User: A tyrosine sits on a helix just beyond an arginine-rich strand in bS18, a protein of the bacterial small ribosomal subunit. How does a nanobody engage that site?

The target sequence is MAGGRRGGRAKRRKVCYFTSNGITHIDYKDVDLLKKFVSERGKILPRRVTGTNAKYQRKLTAAIKRARQMALLPYVSGE

The starting nanobody is QVQLVESGGGLVQPGGSLRLSCAASGSIESSDFMGWYRQAPGKQRELVAHITSGGSTNYADSVKGRFTISRDNAKNTVYLQMNSLKPEDTAVYYCNEQRLKLNYDYGPSLEVYESWGQGTQVTVSS

Structure prediction before any mutation:
Amino acid sequence: MAGGRRGGRAKRRKVCYFTSNGITHIDYKDVDLLKKFVSERGKILPRRVTGTNAKYQRKLTAAIKRARQMALLPYVSGE
Amino acid sequence: QVQLVESGGGLVQPGGSLRLSCAASGSIESSDFMGWYRQAPGKQRELVAHITSGGSTNYADSVKGRFTISRDNAKNTVYLQMNSLKPEDTAVYYCNEQRLKLNYDYGPSLEVYESWGQGTQVTVSS
């Protein structure tokens, strides 16, 4: 893998971000990360958009909903 | 693209300590994921530790309690403090940075852009 000055875009496949990085726990307080999985209007992005597998989609959804309840993330705007 | 340069590797005896540094060529404030990976000869690269932009950390089970990841956004640097080193920690350690962006070119798709450093060798041997 590694090389000097190596950079660039990961090859785009619909792979789960959490399993590919070995992330097993999704912290509802990690607001900056959770925001990447919601739309501009605050709606939870579907699996087809993010590549998240079913197991982690459920964990992600629970974390986002908990963050909303704790006022760390907004509810869906314009509804 | 952020360029990443690792340092702090070397030869150390079992039980010793090393501190790895990963210096970025630009701001890491918006880096969604900063992580350390390692690859021993003949093995697949594995995640050692990561820290998110929000400060959440995660560690491989084999290093929990011994290694600590931290980031200093003002210095654009990520650290890995490695204590109680064992021979099985011998590997090339790589710094990794990831940014997530929603791309609409062919319908919405969450993309991961990543950068890797060149690696620093850590050898734990008596």
């Amino acid at each position: 893998m590694a090389g000097g000055r190596r950079g660039g875009r990961a090859k785009r496949r619909k792979v789960c971000y959490f399993t590919s990085n070995g992330i097993t726990h999704i912290d509802y307080k990690d607001v900056d990360l959770l925001k990447k999985f919601v739309s501009e209007r605050g709606k939870i992005l579907p699996r087809r958009v993010t590549g998240t597998n079913a197991k982690y989609q459920r964990k992600l959804t629970a974390a986002i909903k908990r963050a909303r309840q704790m006022a760390l993330l907004p509810y869906v705007s314009g509804e | 693209q952020v360029q990443l340069v690792e340092s702090g590797g070397g030869l150390v005896q079992p039980g010793g300590s090393l501190r790895l540094s990963c210096a970025a060529s630009g701001s890491i404030e918006s880096s969604d994921f900063m992580g350390w990976y390692r690859q021993a000869p003949g093995k697949q690269r594995e995640l050692v530790a990561h820290i998110t932009s929000g400060g959440s950390t995660n560690y491989a089970d084999s290093v929990k309690g011994r290694f600590t990841i931290s980031r200093d956004n003002a210095k654009n640097t990520v650290y890995l403090q490695m204590n109680s080193l064992k021979p099985e920690d011998t590997a090339v350690y790589y710094c990794n940075e990831q940014r997530l962006k929603l791309n609409y070119d062919y319908g919405p798709s969450l993309e991961v852009y990543e950068s890797w450093g060149q690696g620093t060798q850590v050898t734990v041997s008596s």

Reply: The binder's CDR3 lies against that tyrosine, the target's Y17, and reaches the target's K36, F37 and basic strand, R9 to R13. CDR1 meets the target's N21 and K36, while CDR2 faces its acidic D27 and D30. Numbering is sequential along each chain. Every structure and binding outcome here is computed, with nothing measured. Each trial mutates the template, meaning the best binder so far.

User: What does Y113→L do in CDR3?

Reply: Predicted affinity falls. The tyrosine rests against the target's R9, whereas leucine only grazes R9 and K11, and the binder's S109 loses its hydrogen bond to the target's K14. In this setting, the smaller side chain seems to reach the strand less well.

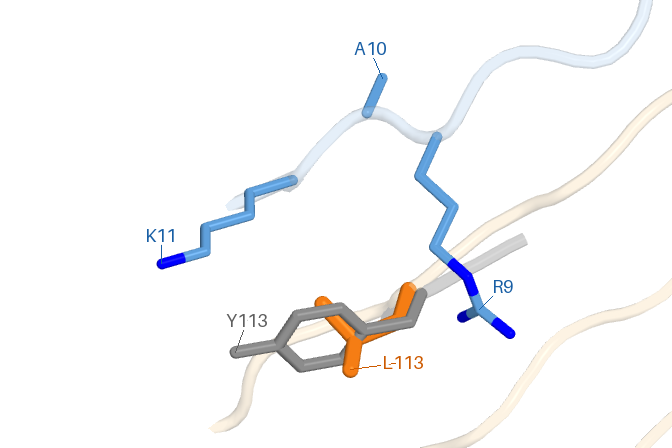
Y113→L beside the target's R9, A10 and K11, with the old side chain gray, the new one orange and target residues blue. Here and below, any dashes link polar atoms that lie close in one sampled model; only those that persist from model to model count as bonds in the text.

User: And G54→S + E114→D, in CDR2 and CDR3?

Reply: The pair comes out behind in the prediction. Serine adds a hydrogen bond to the target's D32, and aspartate, like glutamate, only brushes the strand. The binder's F33 trades the target's N21 for L33, and the bond to K14 disappears. Neither mutation can be singled out.

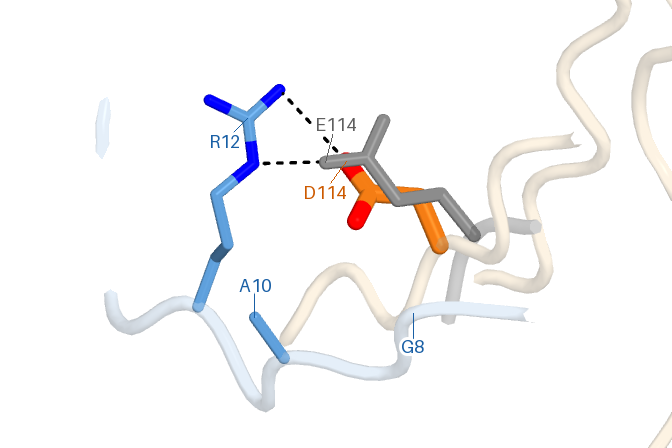
E114→D near the target's G8, A10 and R12.

User: What about V112→I in CDR3?

Reply: Predicted binding is improved. Valine hardly reaches the target, but isoleucine lies against its R12 and Y17 and forms a backbone hydrogen bond with R12. The extra carbon probably fills a gap beside the ring, helping CDR3 settle along the strand. This becomes the template.

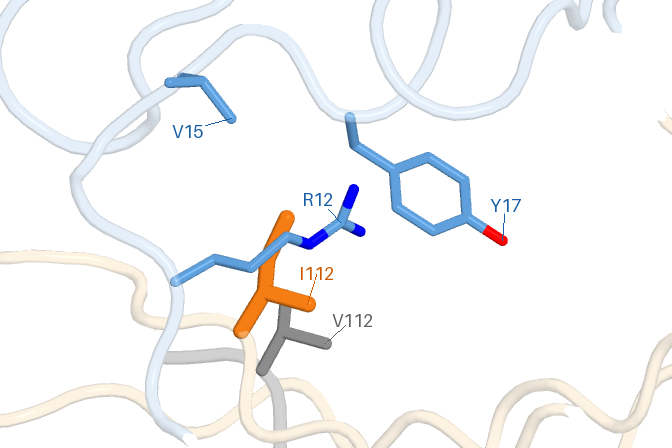
V112→I among the target's R12, V15 and Y17.

User: How does S109→V + Y113→L fare?

Reply: Predicted affinity rises, and both mutations are carried forward. Serine has little contact in this template, while valine leans on the target's R13, as the binder's E111 now does too. Leucine keeps the tyrosine's contacts with the target's R9 and K11. Long basic side chains offer carbon stems for such packing. Y113→L alone fell behind earlier, which hints at a role for valine, but the template has also changed since then.

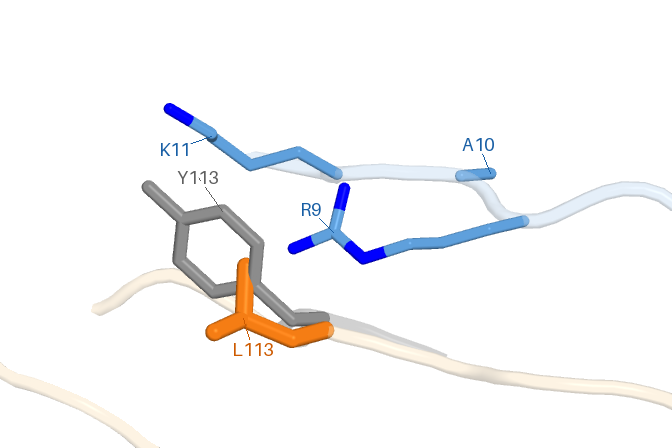
Y113→L against the target's R9, A10 and K11.

User: Suppose CDR3 takes Q98→N?

Reply: That variant is less likely to bind, by the model. Both amides hydrogen-bond to the target's N21, and asparagine also touches Y17, so the contacts don't explain the drop.

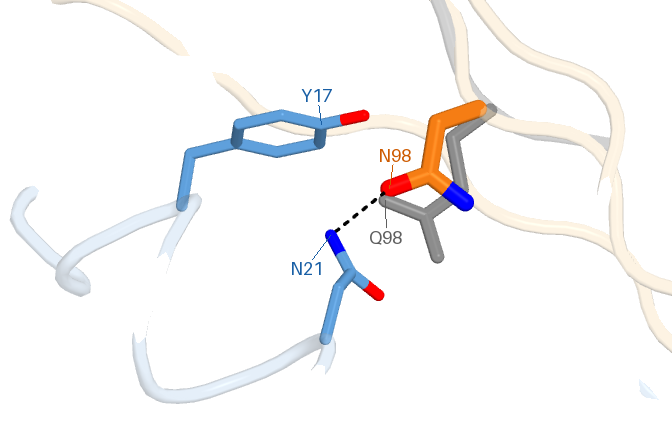
Q98→N beside the target's Y17 and N21.

User: What happens with F33→W + L100→D, in CDR1 and CDR3?

Reply: Predicted binding is greatly reduced, and the model finds no reliable placement. In the template, F33 covers the target's Y17 and N21, and L100 nestles among Y17, K36 and F37. Burying a charge there is probably costly, though the bulkier tryptophan could also be responsible.

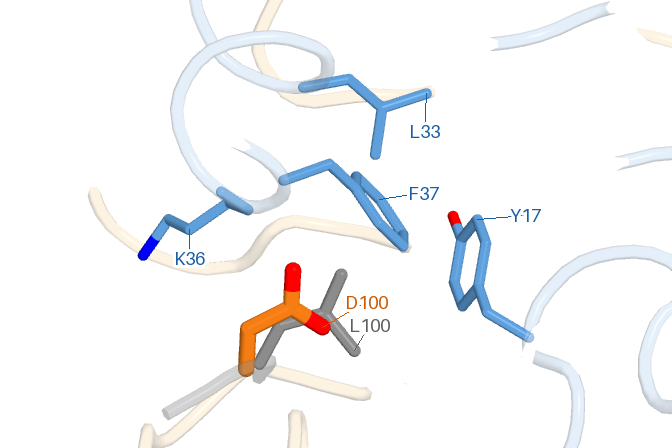
L100→D overlaid on the template's pose, with the target's Y17, L33, K36 and F37.

User: And D32→N + L110→E, also in CDR1 and CDR3?

Reply: Predicted affinity falls sharply, leaving the pose uncertain. The binder's D32 normally forms a salt bridge with the target's K36, which neutral asparagine cannot do. L110 sits against the target's F37 and T50, with its backbone bonded to V49, and glutamate seems ill suited to that largely nonpolar spot. Either change could account for the loss.

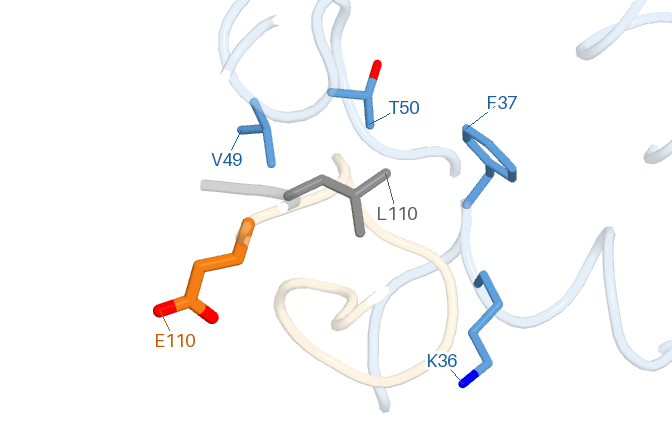
L110→E overlaid on the template's pose, with the target's K36, F37, V49 and T50.

User: What does S53→H + S56→Y do in CDR2?

Reply: It comes out ahead in the prediction and becomes the template. S53 scarcely meets the target's D32, whereas histidine both rests on it and hydrogen-bonds to it. Tyrosine gives up serine's hydrogen bonds to the target's D27 and D30, but spreads across D27, K29 and D30 and bonds to the K29 backbone. Larger polar rings appear to suit this acidic patch, though their shares are unknown.

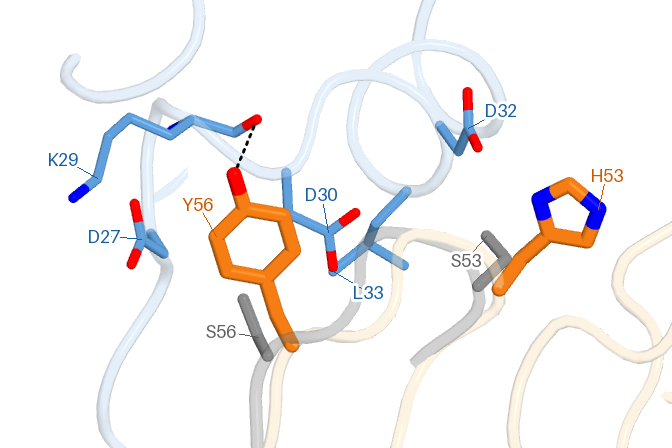
S56→Y and S53→H facing the target's D27, K29, D30, D32 and L33.

User: How about T52→N + L110→H, in CDR2 and CDR3?

Reply: This design is far less likely to bind, by the model, and has no trustworthy pose. The mutations replace a threonine bonded to the target's D30 and the leucine against its F37 and T50. Both polar replacements of L110 accompany large drops, suggesting a need for a hydrophobic residue, but neither appears alone.

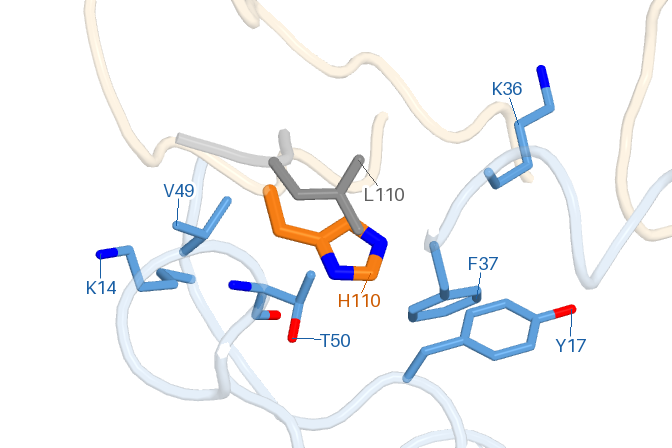
L110→H with the target's K14, Y17, K36, F37, V49 and T50.

User: What follows from D32→F + Y56→E?

Reply: Predicted binding is much reduced. Phenylalanine touches the target's D32, L33 and K36 but forfeits the salt bridge. Glutamate swaps tyrosine's broad contact for one with the target's H25 and sits near D27, where like charges probably repel. The binder's F33 also leaves Y17, and its T52 loses the bond to D30.

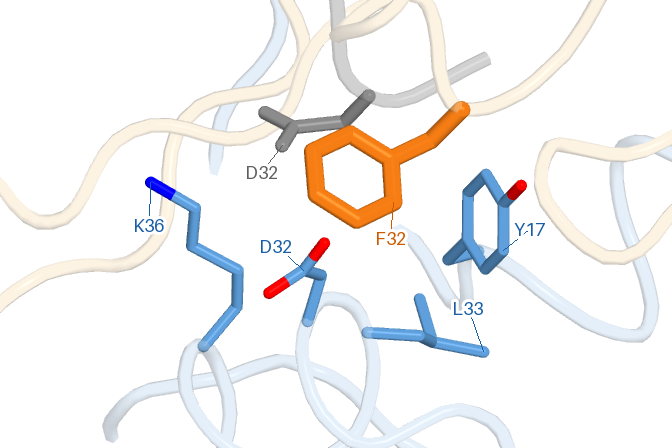
D32→F near the target's Y17, D32, L33 and K36.

User: And G54→S + E114→D on the current template?

Reply: It comes out far behind in the prediction. Here E114 pairs its backbone with the target's A10 and forms a salt bridge with R12. The shorter aspartate takes K11 and R13 instead, slipping one residue along the strand as the pose moves. Serine bonds to the target's D30, while the binder's T52 loses that partner and Y56 leaves K29. The new bonds seem to come at the expense of the overall fit.

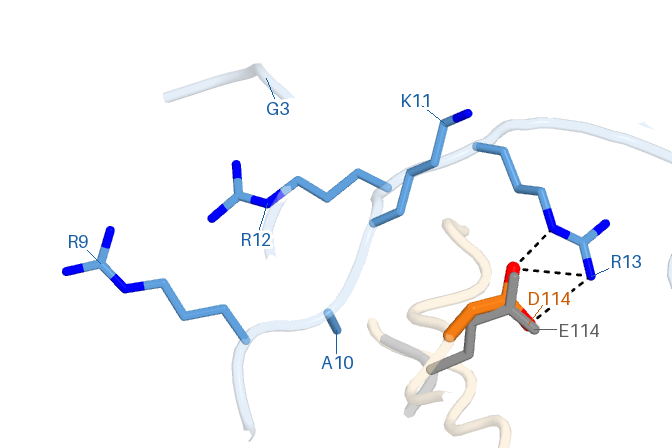
E114→D with the target's G3 and R9 through R13.

User: What about E97→Q + I112→Y in CDR3?

Reply: Predicted affinity falls steeply. Glutamine loses glutamate's salt bridge to the target's R9 and finds no stable partner. Tyrosine keeps isoleucine's contacts and adds hydrogen bonds to the backbone of the target's V15, Y17 and T50, yet the binder's D32 separates from K36. The lost charge pairs may outweigh those gains.

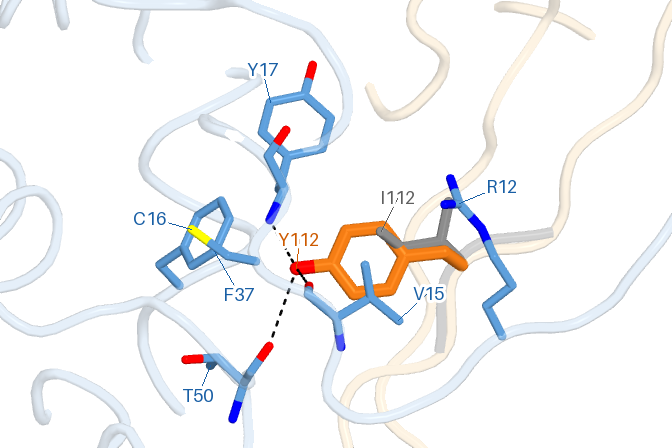
I112→Y among the target's R12, V15, C16, Y17, F37 and T50.

User: How does H53→T + G54→D fare in CDR2?

Reply: Predicted binding is reduced. Threonine still touches the target's D32 but lacks histidine's hydrogen bond. Aspartate bonds to that residue's backbone, but brings negative charge close to the target's D30 and D32, where glycine has none. Repulsion and the lost bond are both plausible causes.

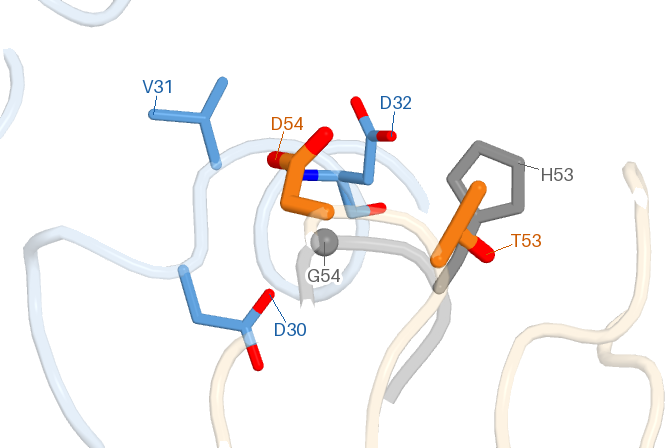
G54→D and H53→T beside the target's D30, V31 and D32.

User: And E97→L + E114→R?

Reply: The model makes this variant much less likely to bind. The salt bridges to the target's R9 and R12 both vanish. Leucine has no lasting contact, and arginine leaves the strand to hydrogen-bond with the target's S20. The binder shifts and loses its K36 salt bridge too. Replacing acids with a neutral residue and a base probably suits such a positive strand poorly.

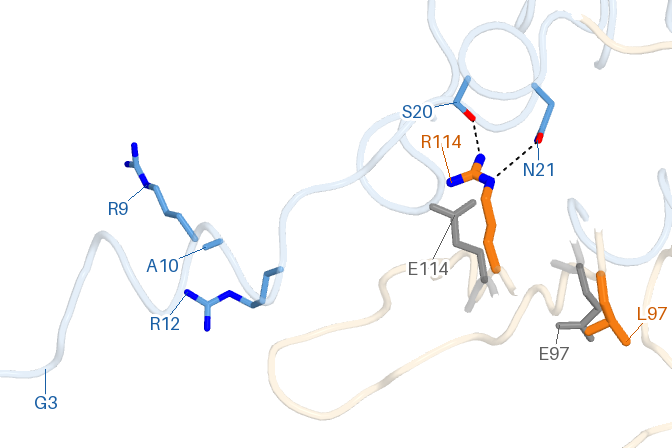
E114→R and E97→L with the target's G3, R9, A10, R12, S20 and N21.

User: What does Y56→I + L113→I do?

Reply: Predicted affinity falls. I56 reaches only the target's D30, giving up tyrosine's hold on D27 and K29. I113 meets the target's R12 instead of K11, and neighbouring CDR3 contacts rearrange, with V109 leaving R13. Less coverage of the acidic patch, altered strand pairing or both may explain it.

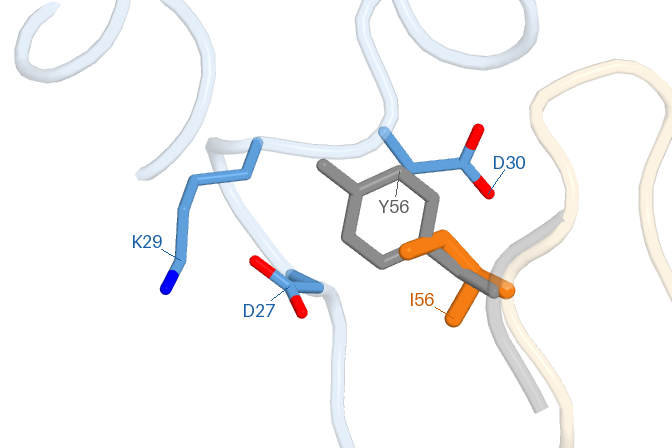
Y56→I facing the target's D27, K29 and D30.

User: What about E114→F by itself?

Reply: Predicted binding is essentially unchanged, and the template keeps glutamate. Phenylalanine loses the salt bridge to the target's R12, but preserves the backbone bond with A10 and lies across A10, K11 and R12. Packing apparently can stand in for charge while the backbone pairing holds.

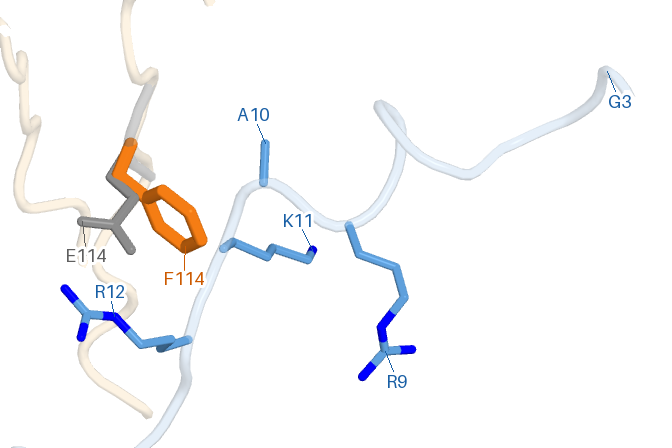
E114→F with the target's G3 and R9 through R12.

User: And G54→S by itself?

Reply: It comes out behind in the prediction. Glycine only skims the target's D30 and D32, and serine adds a hydrogen bond to D32, so the contacts offer no clear reason. The loop may need glycine's flexibility. The drop is smaller than with E114→D on this same template, suggesting that aspartate adds its own cost.

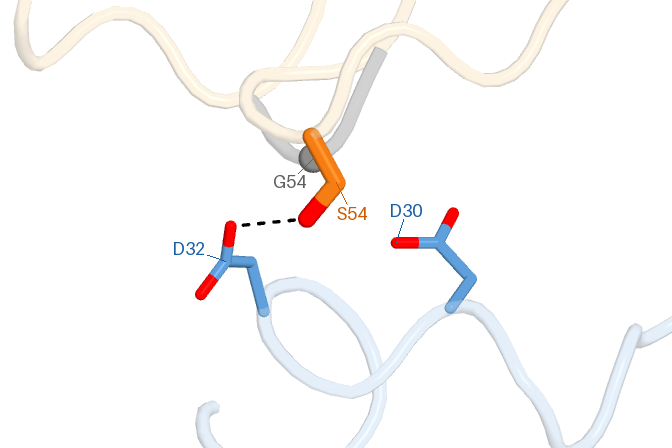
G54→S beside the target's D30 and D32.

User: How does F33→L + L102→F fare, in CDR1 and CDR3?

Reply: Predicted binding is greatly reduced. Leucine retains phenylalanine's contacts with the target's Y17 and N21, while F102 keeps the target's L45 and adds V49. However, the pose moves: the binder's P108 leaves V49, V109 leaves R13, and I112 loses its backbone bond with R12. The larger ring may crowd CDR3, though F33→L could contribute.

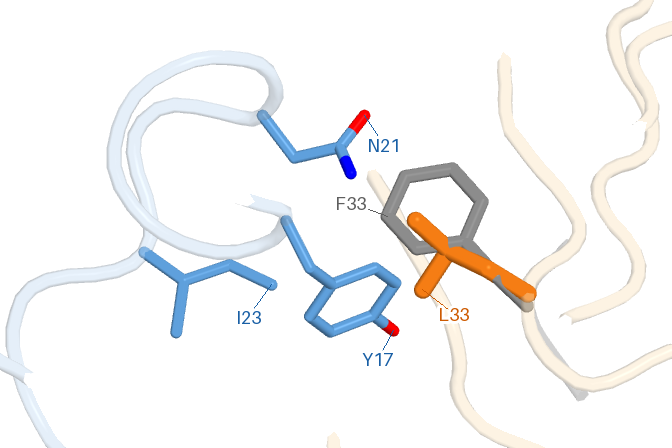
F33→L near the target's Y17, N21 and I23.

User: Which design stands best overall?

Reply: The one carrying S53→H + S56→Y + S109→V + V112→I + Y113→L. It comes out far ahead of the start in the prediction, with a confidently modelled interface.

Its sequence is QVQLVESGGGLVQPGGSLRLSCAASGSIESSDFMGWYRQAPGKQRELVAHITHGGYTNYADSVKGRFTISRDNAKNTVYLQMNSLKPEDTAVYYCNEQRLKLNYDYGPVLEILESWGQGTQVTVSS

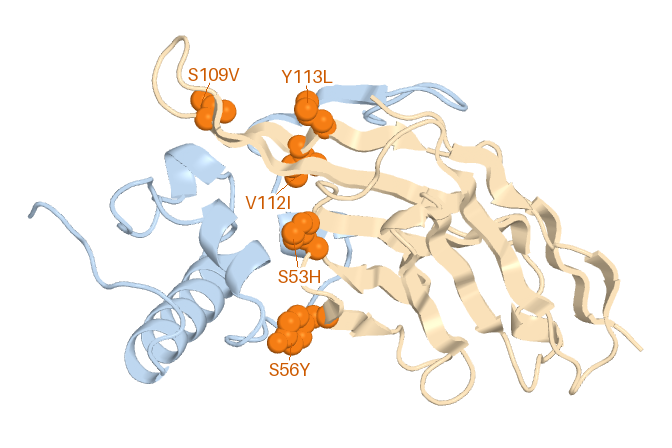
The final complex, with the target pale blue, the binder pale orange and side chains that differ from the start as orange spheres.

User: So what does this target want from a binder?

Reply: The predictions favor a CDR3 that runs along the basic strand, with the binder's I112 and E114 pairing their backbones with the target's R12 and A10. Isoleucine at 112 is the clearest single gain, and V109 and L113 add nonpolar packing alongside. An acid at 97 meets the target's R9, position 114 accepts glutamate or phenylalanine, and 98 prefers glutamine to asparagine.

Around the target's Y17 and F37, the favored binder keeps hydrophobic F33, L100 and L110, with L102 against the target's L45 and an aspartate at 32 for its K36. Facing the acidic patch, the predictions favor T52, the polar rings H53 and Y56, and glycine at 54.

They disfavor acids at binder positions 54 and 56, polar residues at 100 and 110, loss of the salt bridges from 32 and 97, and changes that pull CDR3 out of step with the strand. Most of these cautions rest on paired mutations, so the evidence for each individual position is tentative.